User: What chemical problem does the site on this bacterial nucleotidyltransferase domain-containing protein pose?

Model: Oily side chains lie among charged ones, so a binder must bury nonpolar surface without stranding polar groups that lose their water. Structures and binding outcomes here are all computed, not measured.

User: The target is MESENKNLLKLKELVTGFLKDEKVTILVFGSRARKENLPFSDVDIGIMPHNGFSDIKLALLREKIEDSSIPYKVDIVNLAEVSQGFRKEVLKDAVIWKD

The starting minibinder is PPPVRLSEDQLDILVEFVSYFDPTISEAQKERIKEKLKEFSPEEKRDAKEVVKAFAAFQELREAGNFREARRVENRYGELFLRVFRLIMKALKQ

Co-folded model of the target and the binder:
């Protein structure tokens, strides 16, 4: 519990810091947002860009997370590129990390 | 072959390039990047010069709001951007 909270905070700080100059909303969705997750479940992160978002930057963010001590599998989704139905479903339960 | 040099303007653009793709780079790291770039091989400097041209075009298009054309530049030069970025970051960690 305590270690998992520290790891999730570390992930939040890494992602929000990496994207600090981007006009994006960053959120968590899926089982962790609903508090239905198992220990060490994947972390689903959604990025909602306000005016576009670099595919290269997304690849580099994923690489930075892979190189970190974070013990989760992290799935990052560009919500501007998903279906409207999926986006609406994500936003129902999402926890906002950065606006 | 003639020696390859990076001008101060080209070094500044390369620092902007790295900072765009990793905004956590500190001011001290920016200066160290310039030092490391001067030590690159002639081939590495040629690749860096190509990045200077492509990234400047990319940034100009983004600043003008022409995101479609900016994405085309990113796609065309994406492998080069990633290769040079990774090379710089590896050098910085040494």
């Amino acid at each position: 519990m305590e270690s998992e909270n520290k790891n999730l905070l570390k992930l939040k700080e890494l992602v929000t810091g990496f994207l600090k100059d981007e006009k994006v909303t960053i959120l968590v969705f899926g089982s962790r947002a609903r508090k239905e997750n198992l220990p060490f479940s994947d972390v689903d992160i959604g990025i909602m860009p306000h005016n576009g978002f670099s595919d290269i930057k997304l690849a580099l963010l994923r690489e930075k997370i892979e190189d970190s001590s974070i013990p989760y599998k992290v799935d990052i989704v560009n919500l501007a590129e998903v279906s409207q139905g999926f986006r609406k479903e994500v936003l129902k339960d999402a926890v906002i990390w950065k606006d | 072959p003639p020696p390859v040099r990076l001008s101060e303007d080209q070094l500044d653009i390369l620092v902007e390039f790295v900072s765009y793709f990793d905004p956590t780079i500190s001011e001290a790291q920016k200066e160290r990047i310039k030092e490391k770039l001067k030590e690159f091989s002639p081939e590495e400097k040629r690749d860096a010069k190509e990045v200077v041209k492509a990234f400047a075009a990319f940034q100009e298009l983004r600043e003008a709001g022409n995101f479609r054309e900016a994405r085309r530049v990113e796609n065309r030069y994406g492998e080069l951007f990633l290769r040079v970025f990774r090379l710089i970051m590896k050098a910085l960690k040494q």

The first trial changes binder Tyr20 to Phe, Phe67 to Glu and Glu74 to Leu. Is predicted binding stronger or weaker?

Model: The start has no reliable placement on the target, so the old contacts are unknown. Predicted binding is weaker. The variant also lacks a reliable placement, and no single edit can be blamed. The start remains the working design, the base for further edits.

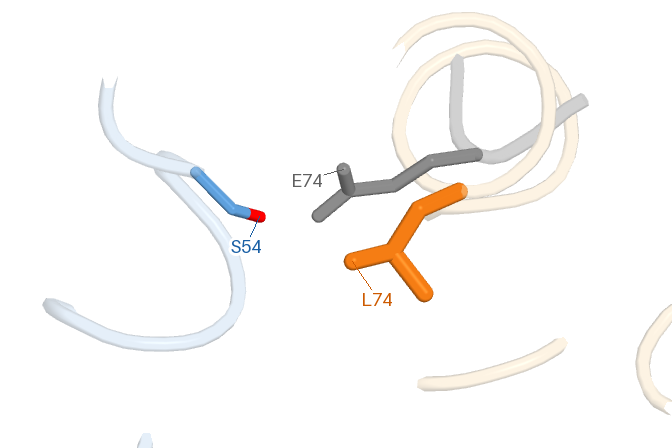
Glu74 to Leu near target Ser54, with the old binder laid onto the new pose, the old side chain gray, the new orange and target residues blue. Dashes in these pictures mark polar contacts in a single prediction; a bond that most other predictions lack is treated as absent in the text.

User: Weaker or stronger in the prediction: the binder with Pro23 to Ser, Phe67 to His and Arg86 to Lys?

Model: These residues have no known partners. It comes out weaker, and the edits are dropped. With the pose still uncertain, contacts offer no explanation.

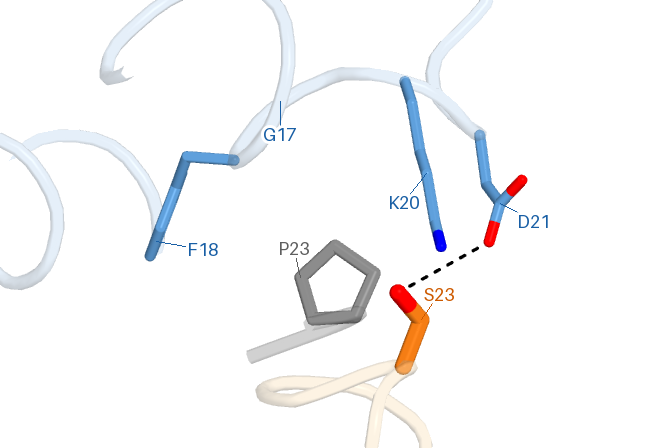
Pro23 to Ser, with target Gly17, Phe18, Lys20 and Asp21.

User: Is modelled binding worse or better with Pro23 to Ala, Arg71 to Ile and Leu82 to Met?

Model: The old contacts are again unknown. Binding is predicted to be about unchanged, still without a trustworthy pose, so the start stays.

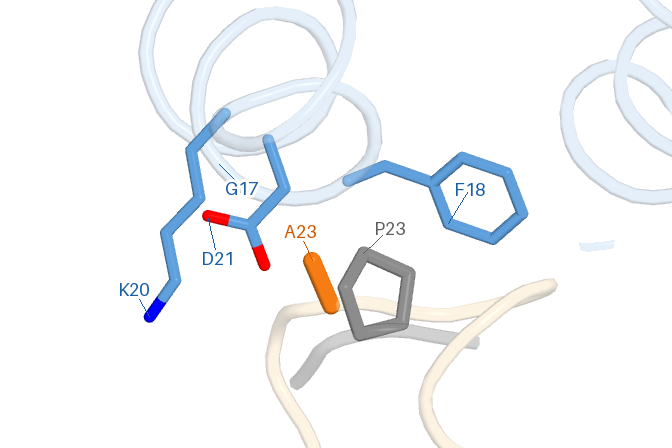
Pro23 to Ala, with target Gly17, Phe18, Lys20 and Asp21.

User: Pick the word for predicted binding with Phe21 to Gly: stronger or weaker?

Model: Phe21, in the binder's first helix, has no established partner. Weaker, and the edit is discarded. The pose remains unresolved, though swapping a large ring for flexible glycine may cost both packing and helix stability.

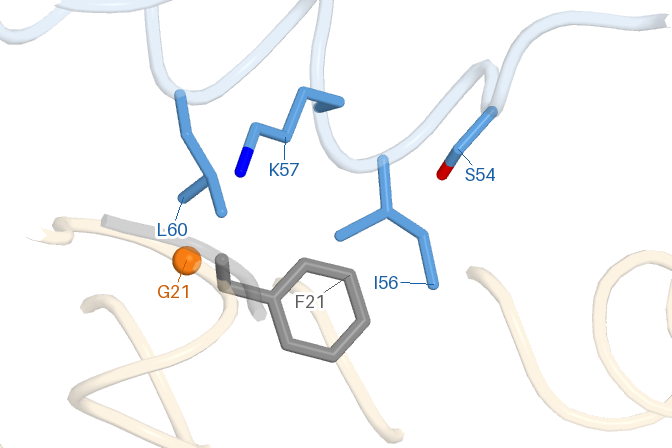
Phe21 to Gly, with target Ser54, Ile56, Lys57 and Leu60.

User: Is the binder with Gly78 to Tyr expected to bind more weakly or more strongly?

Model: Gly78, in the fourth helix, has no side chain and no known contact. More strongly, and this becomes the working design. The binder now adopts a credible pose, with Tyr78 against target Asp55 and Ile56. The ring probably supplies missing contact surface, and replacing glycine may also steady the helix.

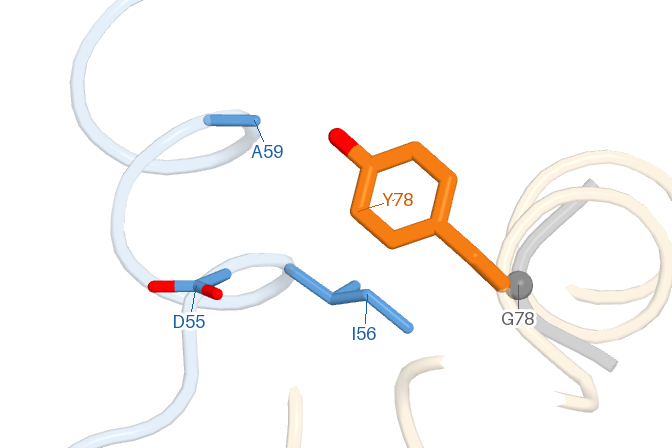
Gly78 to Tyr, with target Asp55, Ile56 and Ala59.

User: Is predicted binding worse or better with Arg62 to Ser?

Model: Arg62, in the third helix, makes no consistent target contact. Neither, so the edit is not kept. Serine finds no partner either. Binder Asp22 gains contact with target Phe18, while binder Phe67 leaves target Asn51 and binder Arg71 loses its salt bridges. These shifts may offset one another.

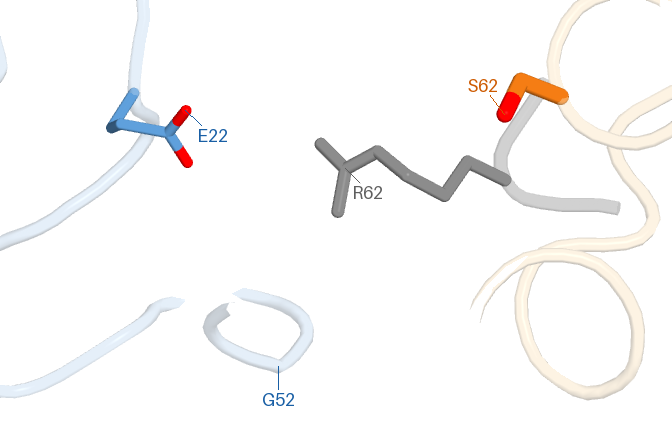
Arg62 to Ser, with target Glu22 and Gly52.

User: Which word fits predicted binding with Tyr20 to Leu, Arg71 to Phe and Arg86 to Phe: stronger or weaker?

Model: Tyr20, in the first helix, rests on target Lys57 and hydrogen-bonds to it through backbone. In the fourth helix, Arg71 forms salt bridges with target Asp55 and Glu81, and Arg86 with target Glu63. Much weaker, so the edits are dropped. No dependable pose survives. Facing acids with oily rings is plausibly costly, but the three effects cannot be separated.

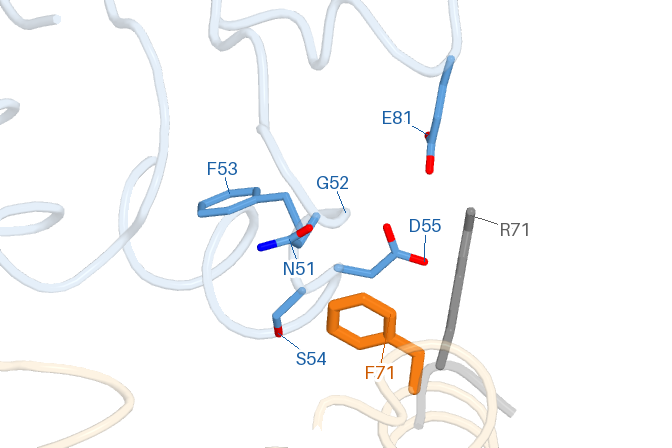
Arg71 to Phe, with target Asn51, Gly52, Phe53, Ser54, Asp55 and Glu81.

User: Weaker or stronger, as computed: Tyr20 to Gln alone?

Model: This replaces the ring lying against target Lys57. Far weaker, with no reliable pose, and Tyr20 stays. Glutamine can still form hydrogen bonds, so the likelier loss is the broad aromatic face, which suits lysine's hydrocarbon stem.

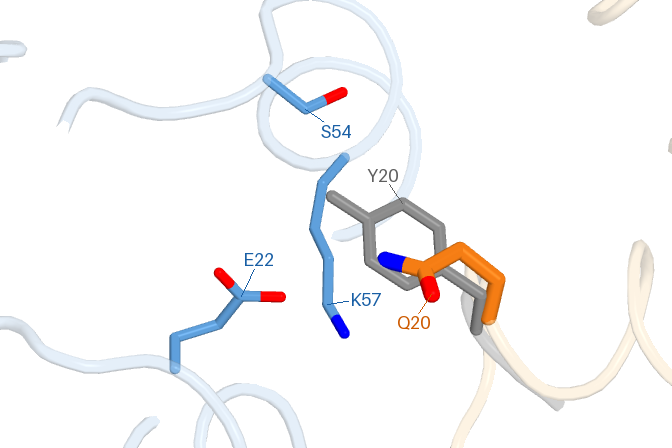
Tyr20 to Gln, with target Glu22, Ser54 and Lys57.

User: Does the prediction get worse or better with Glu74 to Tyr?

Model: Glu74, in the fourth helix, touches target Ser54 and Ile56 and hydrogen-bonds to Ser54 and the backbone of Asp55 and Ile56. Far worse, and Glu74 stays. The variant has no settled pose. Those target residues begin a helix, where exposed backbone NH groups welcome a carboxylate, and tyrosine probably cannot supply that cap.

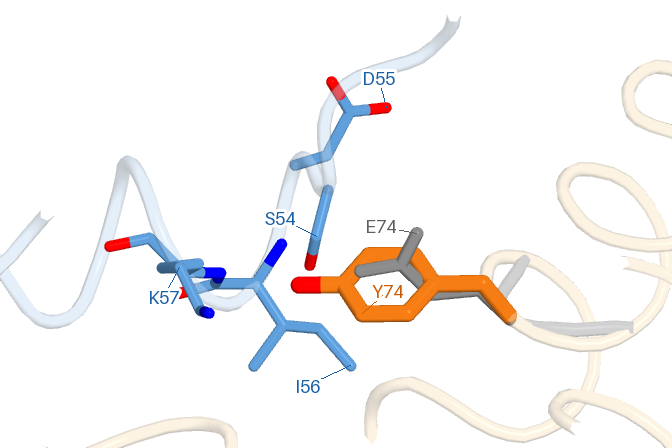
Glu74 to Tyr, laid onto the earlier design's pose, with target Ser54, Asp55, Ile56 and Lys57.

User: And Glu74 to Leu: stronger or weaker predicted binding?

Model: The same hydrogen bonds at the target's helix tip are involved. Much weaker, so it is rejected. The pose again becomes uncertain. Leucine is closer to glutamate in size but accepts no hydrogen bonds, suggesting that bulk alone is not the problem.

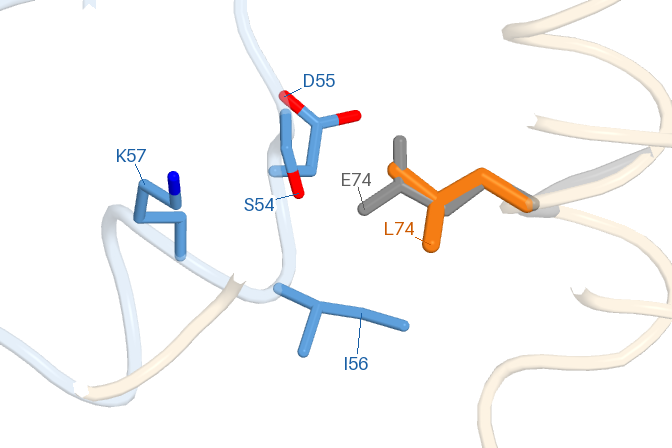
Glu74 to Leu, laid onto the earlier design's pose, with target Ser54, Asp55, Ile56 and Lys57.

User: Weaker or stronger in the model: the binder with Thr24 to Tyr?

Model: Thr24, in the loop after the first helix, only grazes target Lys64. Stronger, and the edit joins the working design. Tyr24 lies against target Gly17 and Phe18 and hydrogen-bonds to the backbone of Leu14 and Phe18. Glycine's lack of a side chain probably lets the ring settle close to that target helix.

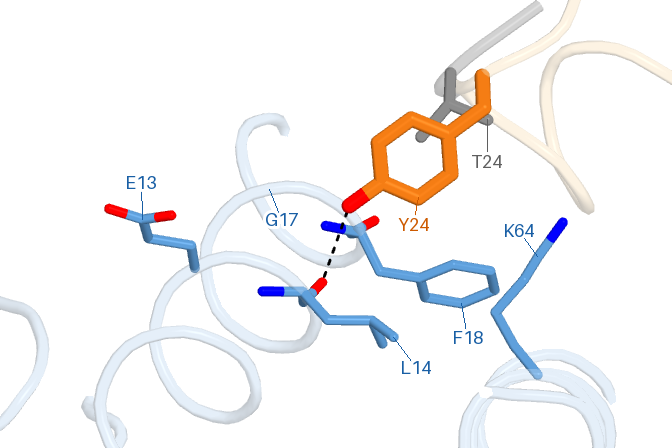
Thr24 to Tyr, with target Glu13, Leu14, Gly17, Phe18 and Lys64.

User: Is expected binding worse or better with Ser26 to Thr?

Model: Ser26, in the same loop, has no lasting target contact. About unchanged, so serine stays. Threonine makes none either. Binder Asp22 loses its salt bridge to target Lys64, suggesting that this pairing is not decisive.

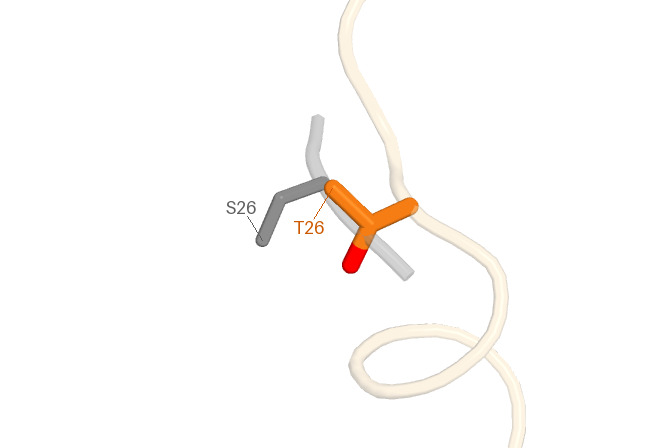
Ser26 to Thr, with no target residue close enough to draw.

User: Choose the word for predicted binding with Glu74 to Asn: stronger or weaker?

Model: Glu74 still bonds to target Ser54 and the backbone of Asp55 and Ile56. Far weaker, and it is not kept. Asn74 holds on to Ser54 but loses the backbone bonds. Binder Tyr20 and Phe21 gain contact with target Ser54, while binder Tyr24, Arg71 and Leu82 lose contact with target Gly17, Asp55 and Ile56, respectively. Polarity alone seems insufficient: glutamate's reach, charge or both probably matter.

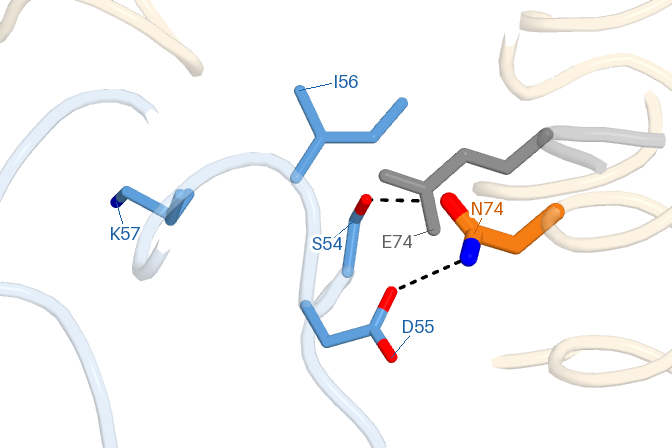
Glu74 to Asn, with target Ser54, Asp55, Ile56 and Lys57.

User: Weaker or stronger, by prediction: Asn66 to Pro?

Model: Asn66, in the loop before the fourth helix, has no regular target partner. Stronger, and it is carried forward. Pro66 has no partner either, but binder Phe67 now meets target Phe53, binder Arg71 bonds to that residue's backbone, and binder Tyr24 touches target Leu14. Proline may stiffen the loop and position its neighbors.

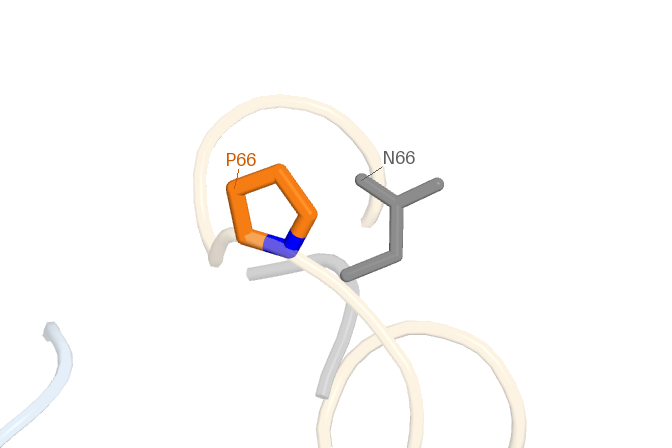
Asn66 to Pro, with no target residue close enough to draw.

User: Is computed binding worse or better with Tyr24 to Phe, Leu37 to Val and Arg86 to His?

Model: Tyr24 touches target Leu14, Gly17 and Phe18, with hydrogen bonds to the backbone of Glu13, Leu14 and Phe18. Leu37, in the second helix, has no steady target contact, and Arg86 pairs with target Glu63. Better, and all three enter the working design. Phe24 sits against target Gly17, Phe18 and Lys64, His86 hydrogen-bonds to Glu63, and Val37 remains out of contact. No edit can be credited alone, though the hydroxyl and the salt bridge appear dispensable in this combination.

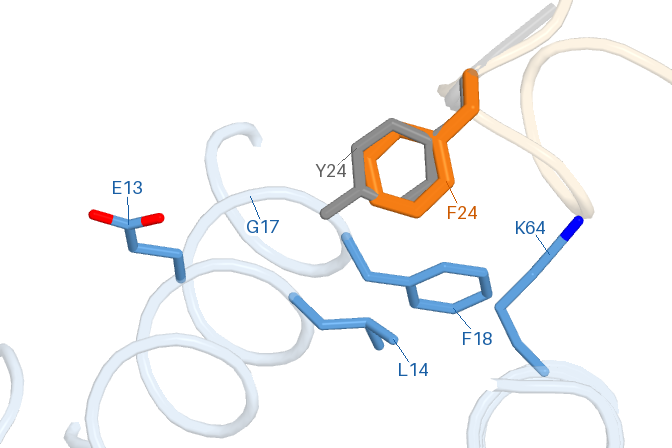
Tyr24 to Phe, with target Glu13, Leu14, Gly17, Phe18 and Lys64.

User: Stronger or weaker predicted binding with Val4 to Ser, Tyr20 to Ile and Glu74 to Leu?

Model: Val4, in the opening loop, has no stable target contact. Tyr20 rests on target Lys57, and Glu74 caps the target helix despite lying near the like-charged Asp55. Much weaker, and the set is discarded. No reliable pose remains. Glu74 to Leu is very damaging alone in an earlier trial and could suffice here, though losing the Tyr20 ring may contribute.

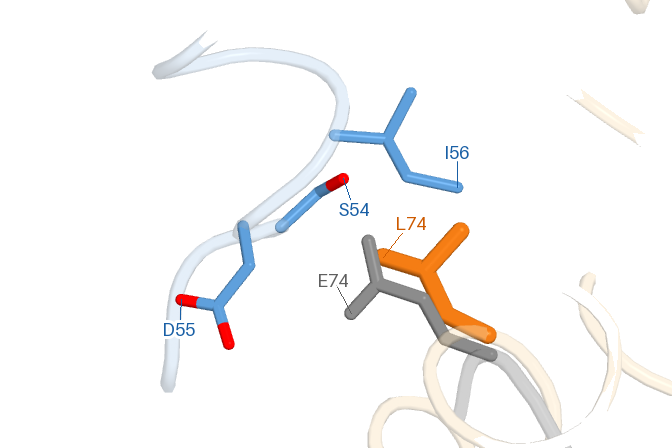
Glu74 to Leu, laid onto the earlier design's pose, with target Ser54, Asp55 and Ile56.

User: Weaker or stronger, as modelled: the binder with Phe81 to Met?

Model: Binder Phe81, in the fourth helix, leans on target Ile56. Neither, so phenylalanine stays. Met81 keeps that contact, and binder Tyr20 gains one with target Glu22. This spot seems to need hydrophobic surface more than a ring.

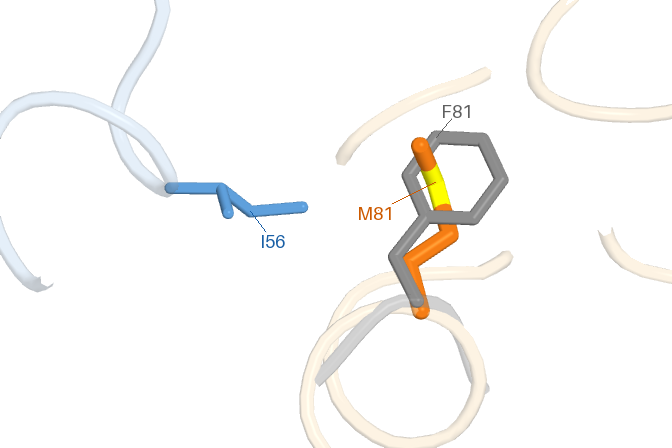
Phe81 to Met, with target Ile56.

User: Is predicted binding worse or better with Gly65 to Val?

Model: Gly65, in the loop beside Pro66, just brushes target Asn51. Worse, and glycine stays. Val65 has no consistent target contact. Binder Phe67 gains contact with target Ser54, while binder Glu74 draws away from target Asp55, losing both packing and a like-charge approach. These shifts give no clear explanation, but the turn may need backbone angles that valine adopts poorly.

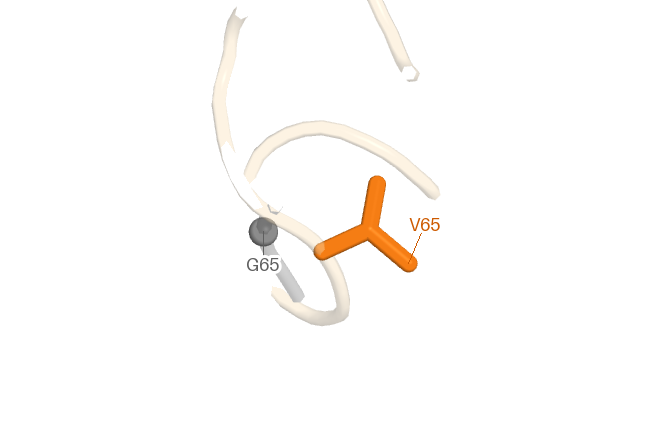
Gly65 to Val, with the old binder laid onto the new pose and no target residue close enough to draw.

User: Which design comes out best overall?

Model: The working design, carrying Thr24 to Phe by way of Tyr, Leu37 to Val, Asn66 to Pro, Gly78 to Tyr and Arg86 to His. It is predicted to bind far better than the start, with a confidently modelled interface.

Its sequence is PPPVRLSEDQLDILVEFVSYFDPFISEAQKERIKEKVKEFSPEEKRDAKEVVKAFAAFQELREAGPFREARRVENRYYELFLRVFHLIMKALKQ

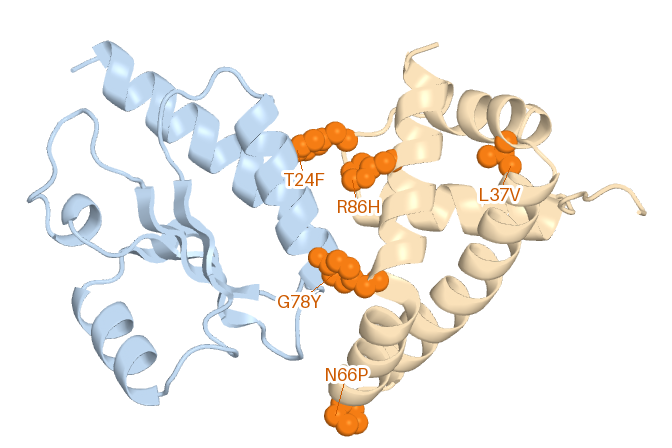
The whole final complex, with the target pale blue, the binder pale orange and side chains that differ from the start as orange spheres.

User: What does this target want from a binder?

Model: The predictions favor glutamate at binder position 74, capping the target helix at Ser54 through Ile56. Around it they favor hydrophobic cover for target Ile56 and Leu60, supplied by binder Phe21, Tyr78, Leu82, Phe85 and either Phe or Met at 81. Binder Tyr20 suits target Lys57, and a ring at binder position 24 suits target Gly17 and Phe18.

At the edges, binder Phe67 covers target Asn51 through Phe53, supported by the binder's Gly65 and Pro66 loop. Binder Arg71 meets target Asp55 and Glu81, binder His86 meets target Glu63, and binder Asp22 meets target Lys64, though no trial isolates these pairings.

On the binder, the predictions argue against Tyr, Leu or Asn at 74, Gln at 20, Gly at 21 or 78, and Val at 65.